# Reading the interface of a minibinder for an OsmC family peroxiredoxin

Target, an OsmC family peroxiredoxin from Chloroflexota: MGELLVVRQNSDFGTVILAAEAEHPSDMELAPVEDIRSLTPYGMLLASLGCCTAIVLHTYAQAHGLLLADVQLRLTYERAFARDCEHCESEEEYQESIKQEITLEGQLSPAERKRLLRVADYCPIHKILSEGIQIKSSLAEETPKAAEQKA

Starting binder, 92 residues: GDSDFMREVFKRFLEVIKRAVEKGNKAILLIYAPPFALWFAELGRLSGDDEVRELAEELRKALSSSDLFESVEIYVDPNDPNKFEIILRPRS

Predicted complex (target, then binder):
Amino acid sequence: MGELLVVRQNSDFGTVILAAEAEHPSDMELAPVEDIRSLTPYGMLLASLGCCTAIVLHTYAQAHGLLLADVQLRLTYERAFARDCEHCESEEEYQESIKQEITLEGQLSPAERKRLLRVADYCPIHKILSEGIQIKSSLAEETPKAAEQKA
Amino acid sequence: GDSDFMREVFKRFLEVIKRAVEKGNKAILLIYAPPFALWFAELGRLSGDDEVRELAEELRKALSSSDLFESVEIYVDPNDPNKFEIILRPRS
Repeated sequence: MGELLVVRQNSDFGTVILAAEAEHPSDMELAPVEDIRSLTPYGMLLASLGCCTAIVLHTYAQAHGLLLADVQLRLTYERAFARDCEHCESEEEYQESIKQEITLEGQLSPAERKRLLRVADYCPIHKILSEGIQIKSSLAEETPKAAEQKA
Repeated sequence: GDSDFMREVFKRFLEVIKRAVEKGNKAILLIYAPPFALWFAELGRLSGDDEVRELAEELRKALSSSDLFESVEIYVDPNDPNKFEIILRPRS
């Protein structure tokens, strides 16, 4: 269960972002995202990943003479419980994943399509999500300006 | 190389940003901010101080080319490429 985010980008970098809330993404109508406040935090993450991936793919294709006309990315955030892993007995029984389905439109050979799929991993958001990142939290220091305002 | 490719990606992010600014599309600008910031930091790690300064100036020019911002300031820590600030002051 989760949001469906669709990013389409043409070779001139015209970008359309569409979203739908669905348990079955293939069965839902998409609506343009005109205000990011209509997305959940997961939806914002998926949109950023898709937009980053689209730019990387088009940029690579243009730099290497690949005839890529359009890219569509369909992204969903999925969370699965231990029942999908009948042999899991640890904290890892709870699995979270992102599906990113990439459609490449253009005059591309199978080898070029495989190469573009590998290039999709160059996106820094993809790297952070797949490798993890350290998060450090702290409380902000109280500002001295509050003390100065007593004058 | 990787540096050349990352520079090309940076230029394409700038193009998307320019188009979004021209159309007033704030959703595109906000959605692209995280991946752009990460690409900028990554390029800084690979490119050295002179190239980071050049790219920062290209970003400043792109953002300043519209009516959306009164000022655009970009600060990059010369000793830590992961420390940078982009400060945008809206005109209104």

The site spans target strands around F13 and I17, a loop around E34, and helical surfaces around C52 and P124. All structures and binding changes here are computed, not measured, and reflect how a model rates each variant's interface. Mutations are always in the binder. Each mutant is built on and compared with the reference, the best design so far, beginning with the starting binder.

## Helices 1 and 2

Problem: The starting binder has no reliably modelled placement, so its contacts are unknown. Do F to V at position 13, I to G at 28 and Y to H at 32 weaken or strengthen predicted binding?

Solution: They weaken it. The placement stays uncertain, so contacts offer no explanation.

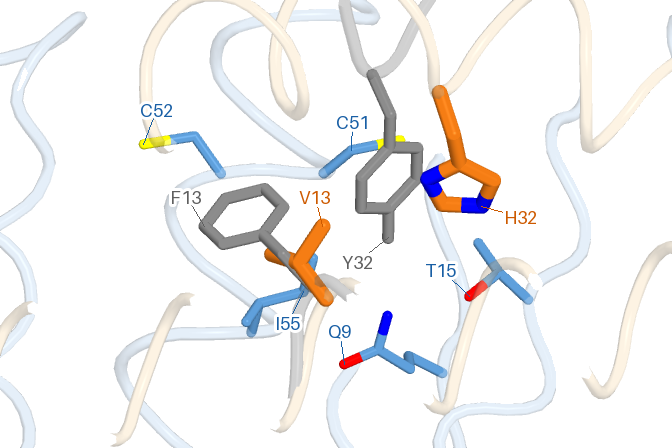
Y to H at 32 and F to V at 13 with target Q9, T15, C51, C52 and I55; old side chains are gray, new ones orange and target residues blue. Dashes in these pictures mark polar contacts in a single prediction; some don't hold up in repeat predictions, and the text doesn't count them.

Problem: Describe the change in predicted affinity from V to F at position 9 and R to G at 19, both in helix 1.

Solution: It falls, again without a dependable pose. Glycine may destabilize the helix.

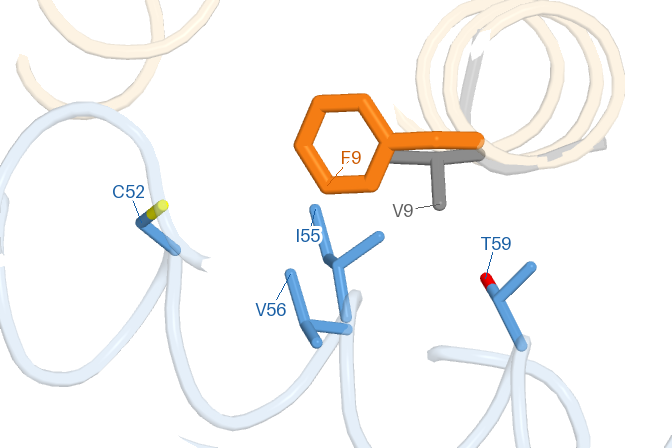
V to F at 9 with target C52, I55, V56 and T59.

Problem: Can I order F to N at position 5, R to M at 19 and E to L at 42 without expecting to lose binding?

Solution: No, predicted binding drops. The pose remains unresolved, and so does the cause.

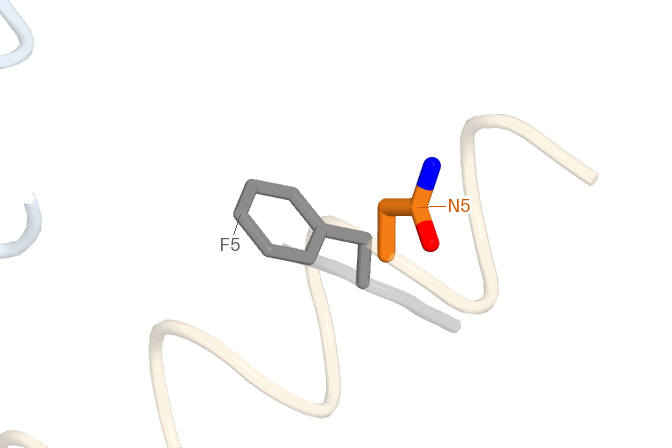
F to N at 5, with the old binder laid onto the new pose and no target residue near enough to draw.

Problem: Do K to S at position 26 and A to V at 27, at the start of helix 2, weaken or strengthen predicted binding?

Solution: They strengthen it greatly, and this mutant becomes the reference. The binder now has a defined pose, with V27 against target V33, E34 and D35, while S26 makes no consistent contact. Either valine's added surface or the removal of a long, charged lysine could help the helix settle.

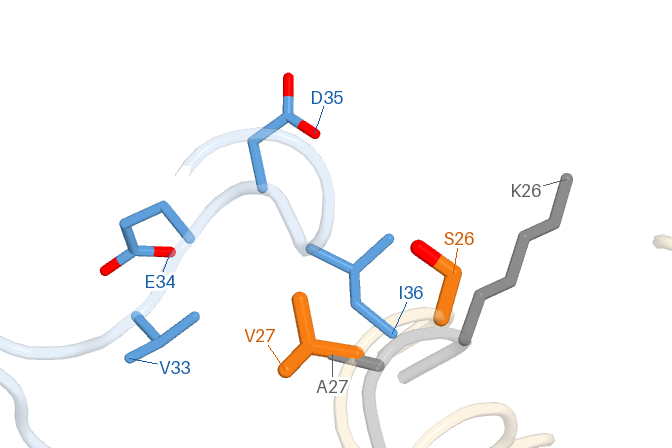
A to V at 27 and K to S at 26 with target V33, E34, D35 and I36.

Problem: Binder R12 touches target F13, L30 touches target I36, and L38 meets target P124, I125 and I128. How does predicted affinity respond to R to M at position 12, L to V at 30 and L to R at 38?

Solution: It falls sharply, and the pose becomes unreliable. A charged arginine in the greasy patch at 38 is a plausible cause, though not an isolated one.

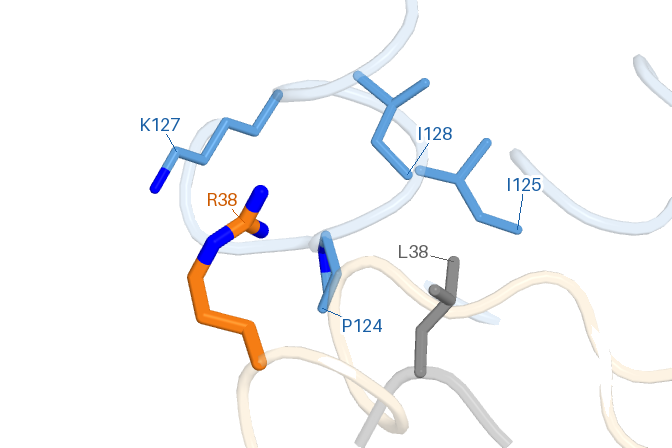
L to R at 38, laid onto the earlier pose, with target P124, I125, K127 and I128.

Problem: Binder F13 rests on target I55, and R19 hydrogen-bonds to the target's D12 backbone. Can I order F to Q at position 13 and R to H at 19 and expect binding to survive?

Solution: No, predicted binding drops. Q13 still reaches target I55, but H19 loses the hydrogen bond, perhaps because histidine is too short.

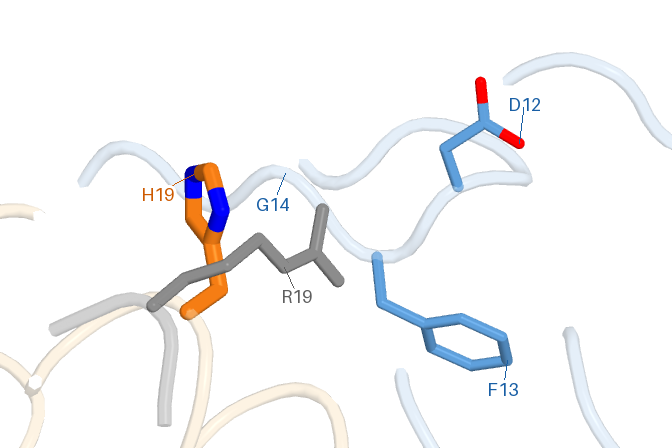
R to H at 19 with target D12, F13 and G14.

## The face of helix 2

Problem: Binder I28 touches target T15 and I17. Y32 hydrogen-bonds to target Q9 and T15 and lies against T15, C51 and I55, while A33 has no regular partner. Do I to L at position 28, Y to T at 32 and A to T at 33 weaken or strengthen predicted binding?

Solution: They strengthen it, giving a new reference. L28 keeps only target T15, T32 keeps only target C51, and T33 stays free. Binder I31 gains target S48 and W39 gains target Y122, though L38 loses target I125. Removing the bulky tyrosine may let the helix seat differently.

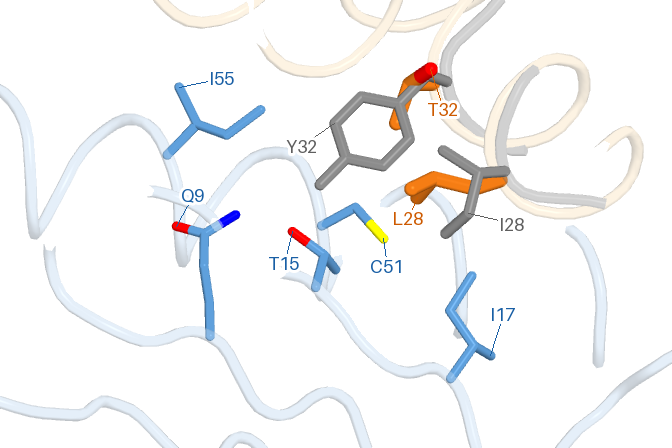
Y to T at 32 and I to L at 28 with target Q9, T15, I17, C51 and I55.

Problem: Binder L30 touches target I36, and P34 has no lasting contact. Describe the change in predicted affinity from L to V at position 30 and P to F at 34.

Solution: It falls. V30 keeps target I36, F34 reaches target I125 and W39 gains target C52, but I31 loses target S48. The shorter, branched valine may suit this helix less well than leucine.

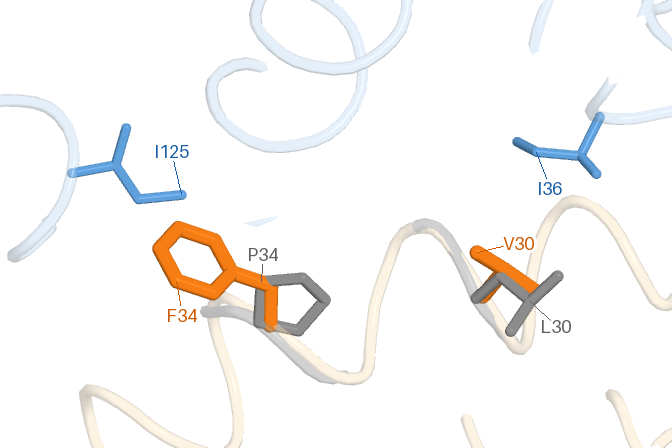
L to V at 30 and P to F at 34 with target I36 and I125.

Problem: Binder F13 touches target C52 and I55, V27 lies along target V33 to I36, and P34 is still free. Can I order F to H at position 13, V to A at 27 and P to F at 34 without expecting a loss?

Solution: Yes, predicted binding improves, and this becomes the reference. H13 keeps target I55, and F34 meets target I125. A27 gives up target I36, but it and S26 form backbone hydrogen bonds with target E34. S26 also bonds to the target's I36 backbone, and N25 touches target E34, while R12, T32 and W39 lose contacts. Alanine probably lets the backbones approach. F34 appears in this mutant and the last, casting suspicion on V30 there.

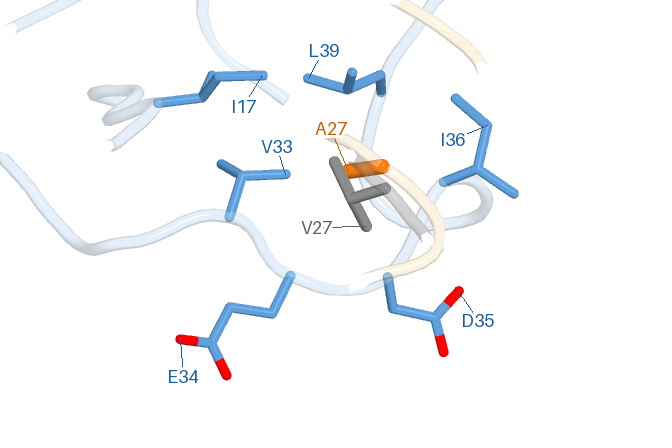
V to A at 27 with target I17, V33, E34, D35, I36 and L39.

Problem: Binder I31 sits among target I17, I36, L39, M44, A47, S48 and C51, while R89, in a strand, has no stable contact. Do I to Y at position 31 and R to P at 89 weaken or strengthen predicted binding?

Solution: They weaken it. Y31 loses target I36, S48 and C51, although W39 regains target Y122. Tyrosine probably fits this mostly nonpolar pocket poorly, and proline may also disturb the strand.

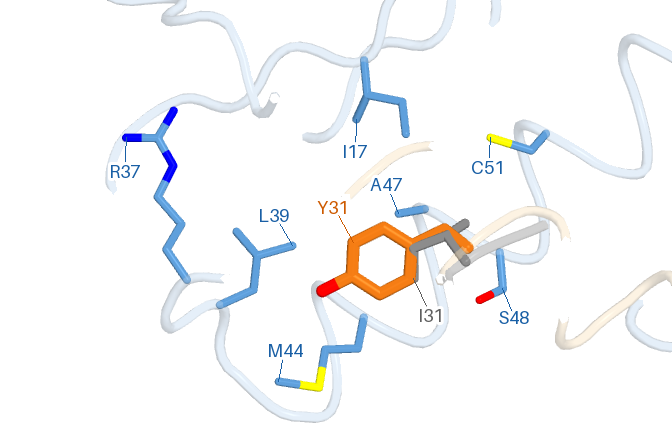
I to Y at 31 with target I17, R37, L39, M44, A47, S48 and C51.

## Helix 1 and the target's loops

Problem: Binder R12 touches target F13, and A27 hugs the target's E34 loop. What happens to predicted affinity with R to F at position 12 and A to G at 27?

Solution: It falls steeply. F12 adds target I55, H58 and Q62, and V16 reaches target F13. However, G27 only grazes the loop, and N25 and S26 lose their hold on it. Flexible glycine may loosen that anchor more than the new contacts can repay.

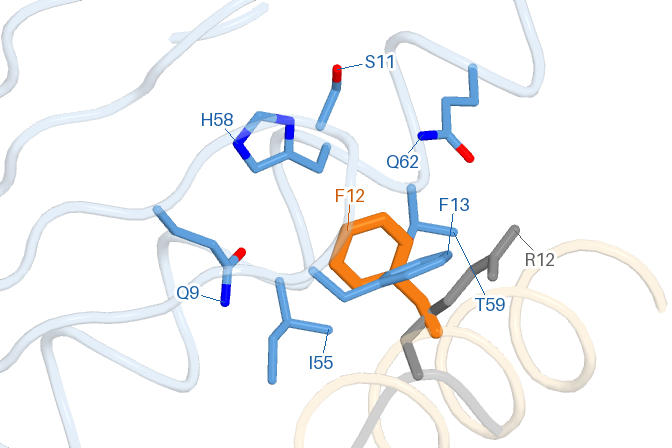
R to F at 12 with target Q9, S11, F13, I55, H58, T59 and Q62.

Problem: Binder E15 just brushes target F13, and P35 touches target C52 and I125. Can I order E to Q at position 15 and P to D at 35 and expect to keep binding?

Solution: Yes, predicted binding improves, making this the reference. Q15 lies against target F13 and hydrogen-bonds to the target's D12 backbone. D35 bonds to target S48 and the C52 backbone. F34 shifts from target I125 to S48 and S26 leans on target I36, while A27 loses its backbone bond and I31 loses target I17. Both new side chains find polar partners, and glutamine may also relieve repulsion from target D12.

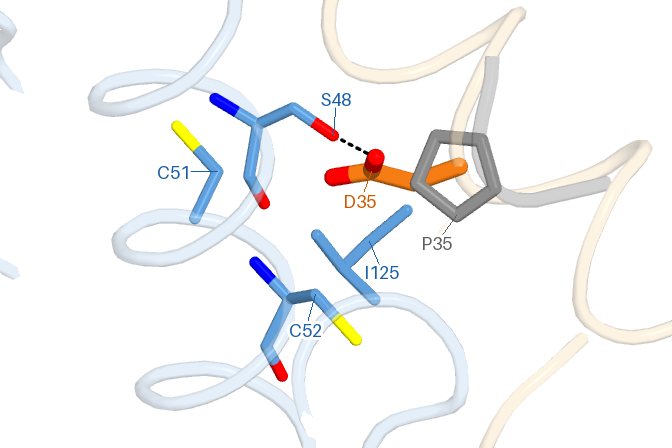
P to D at 35 with target S48, C51, C52 and I125.

Problem: Binder R19 forms a salt bridge with target D12 and bonds to its backbone. A37 and R89 have no consistent partners. Do R to Q at position 19, A to S at 37 and R to K at 89 weaken or strengthen predicted binding?

Solution: Neither; it is about steady, and the reference stays. Q19 keeps the backbone bond, so the salt bridge seems dispensable. S37 and K89 remain free, and S26 loses its side contact with target I36.

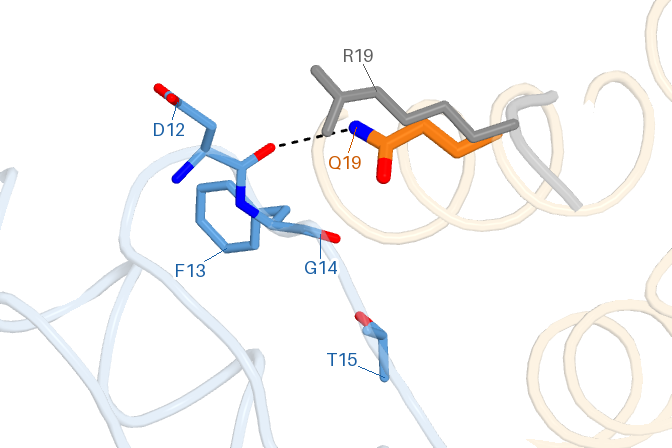
R to Q at 19 with target D12, F13, G14 and T15.

Problem: Binder R19 holds target D12, L38 touches target P124 and I125, and D50 has no regular contact. Describe the change in predicted affinity from R to Q at position 19, L to A at 38 and D to E at 50.

Solution: It holds roughly steady, leaving the reference unchanged. Q19 again keeps the backbone bond, and E50 stays free. A38 retains only target P124, but F34 picks up target I125, possibly compensating.

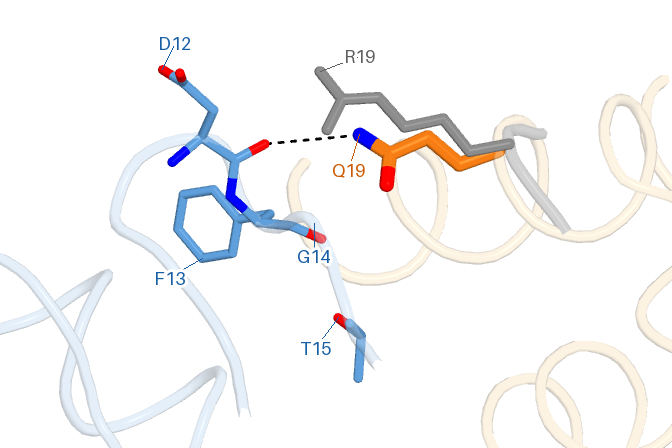
R to Q at 19 with target D12, F13, G14 and T15.

## Outside the contact surface

Problem: Neither binder A37 nor L59, in helix 3, regularly touches the target. Can I order A to S at position 37 and L to A at 59 without expecting weaker binding?

Solution: Yes, predicted binding holds about level, and the reference stays. Both positions remain out of contact, which probably explains the tolerance, although F34 loses target S48 and D35 lies less closely against target C52.

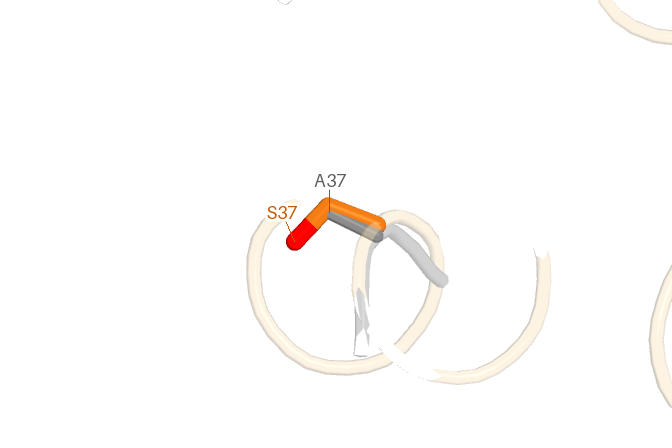
A to S at 37, with no target residue near enough to draw.

## The whole interface

The best design is the mutant that introduces Q15 and D35, and it also carries H13, S26, L28, T32, T33 and F34. It has a confidently modelled interface and far better predicted binding than the start.

Final binder: GDSDFMREVFKRHLQVIKRAVEKGNSALLLITTFDFALWFAELGRLSGDDEVRELAEELRKALSSSDLFESVEIYVDPNDPNKFEIILRPRS

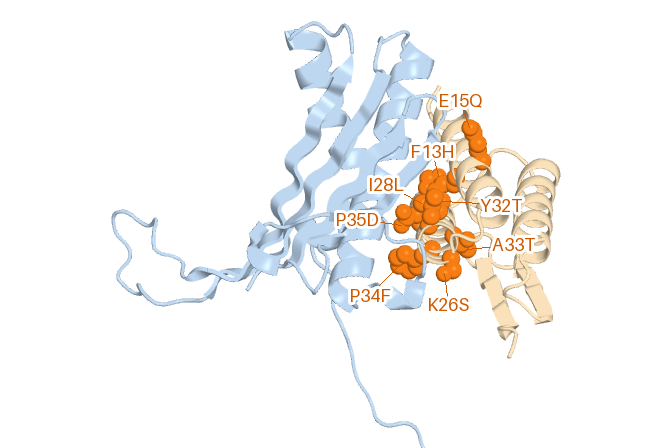
The final complex, with the target pale blue, the binder pale orange and side chains that differ from the start as orange spheres.

Because mutations come in groups, individual preferences are inferences. The predictions favor a helix 2 that starts with small residues, S26 and A27, against the target's E34 loop. It continues with aliphatic L28 on target T15 and I17, L30 on target I36, and I31 in the pocket by target M44 and A47. Binder D35 supplies hydrogen bonds at target S48 and C52, while W39 and a nonpolar residue at 38 cover the surface around target P124.

On helix 1, the favored design puts F5 and V9 near target T59, R12 by target F13 and Q62, and H13 on target I55. Long hydrogen-bond donors at 15 and 19 reach the target's D12 backbone, and glutamine serves at either. The predictions argue against glycine at 27, valine at 30, tyrosine at 31, histidine at 19 and arginine at 38, and against trading R12 for a hydrophobic residue.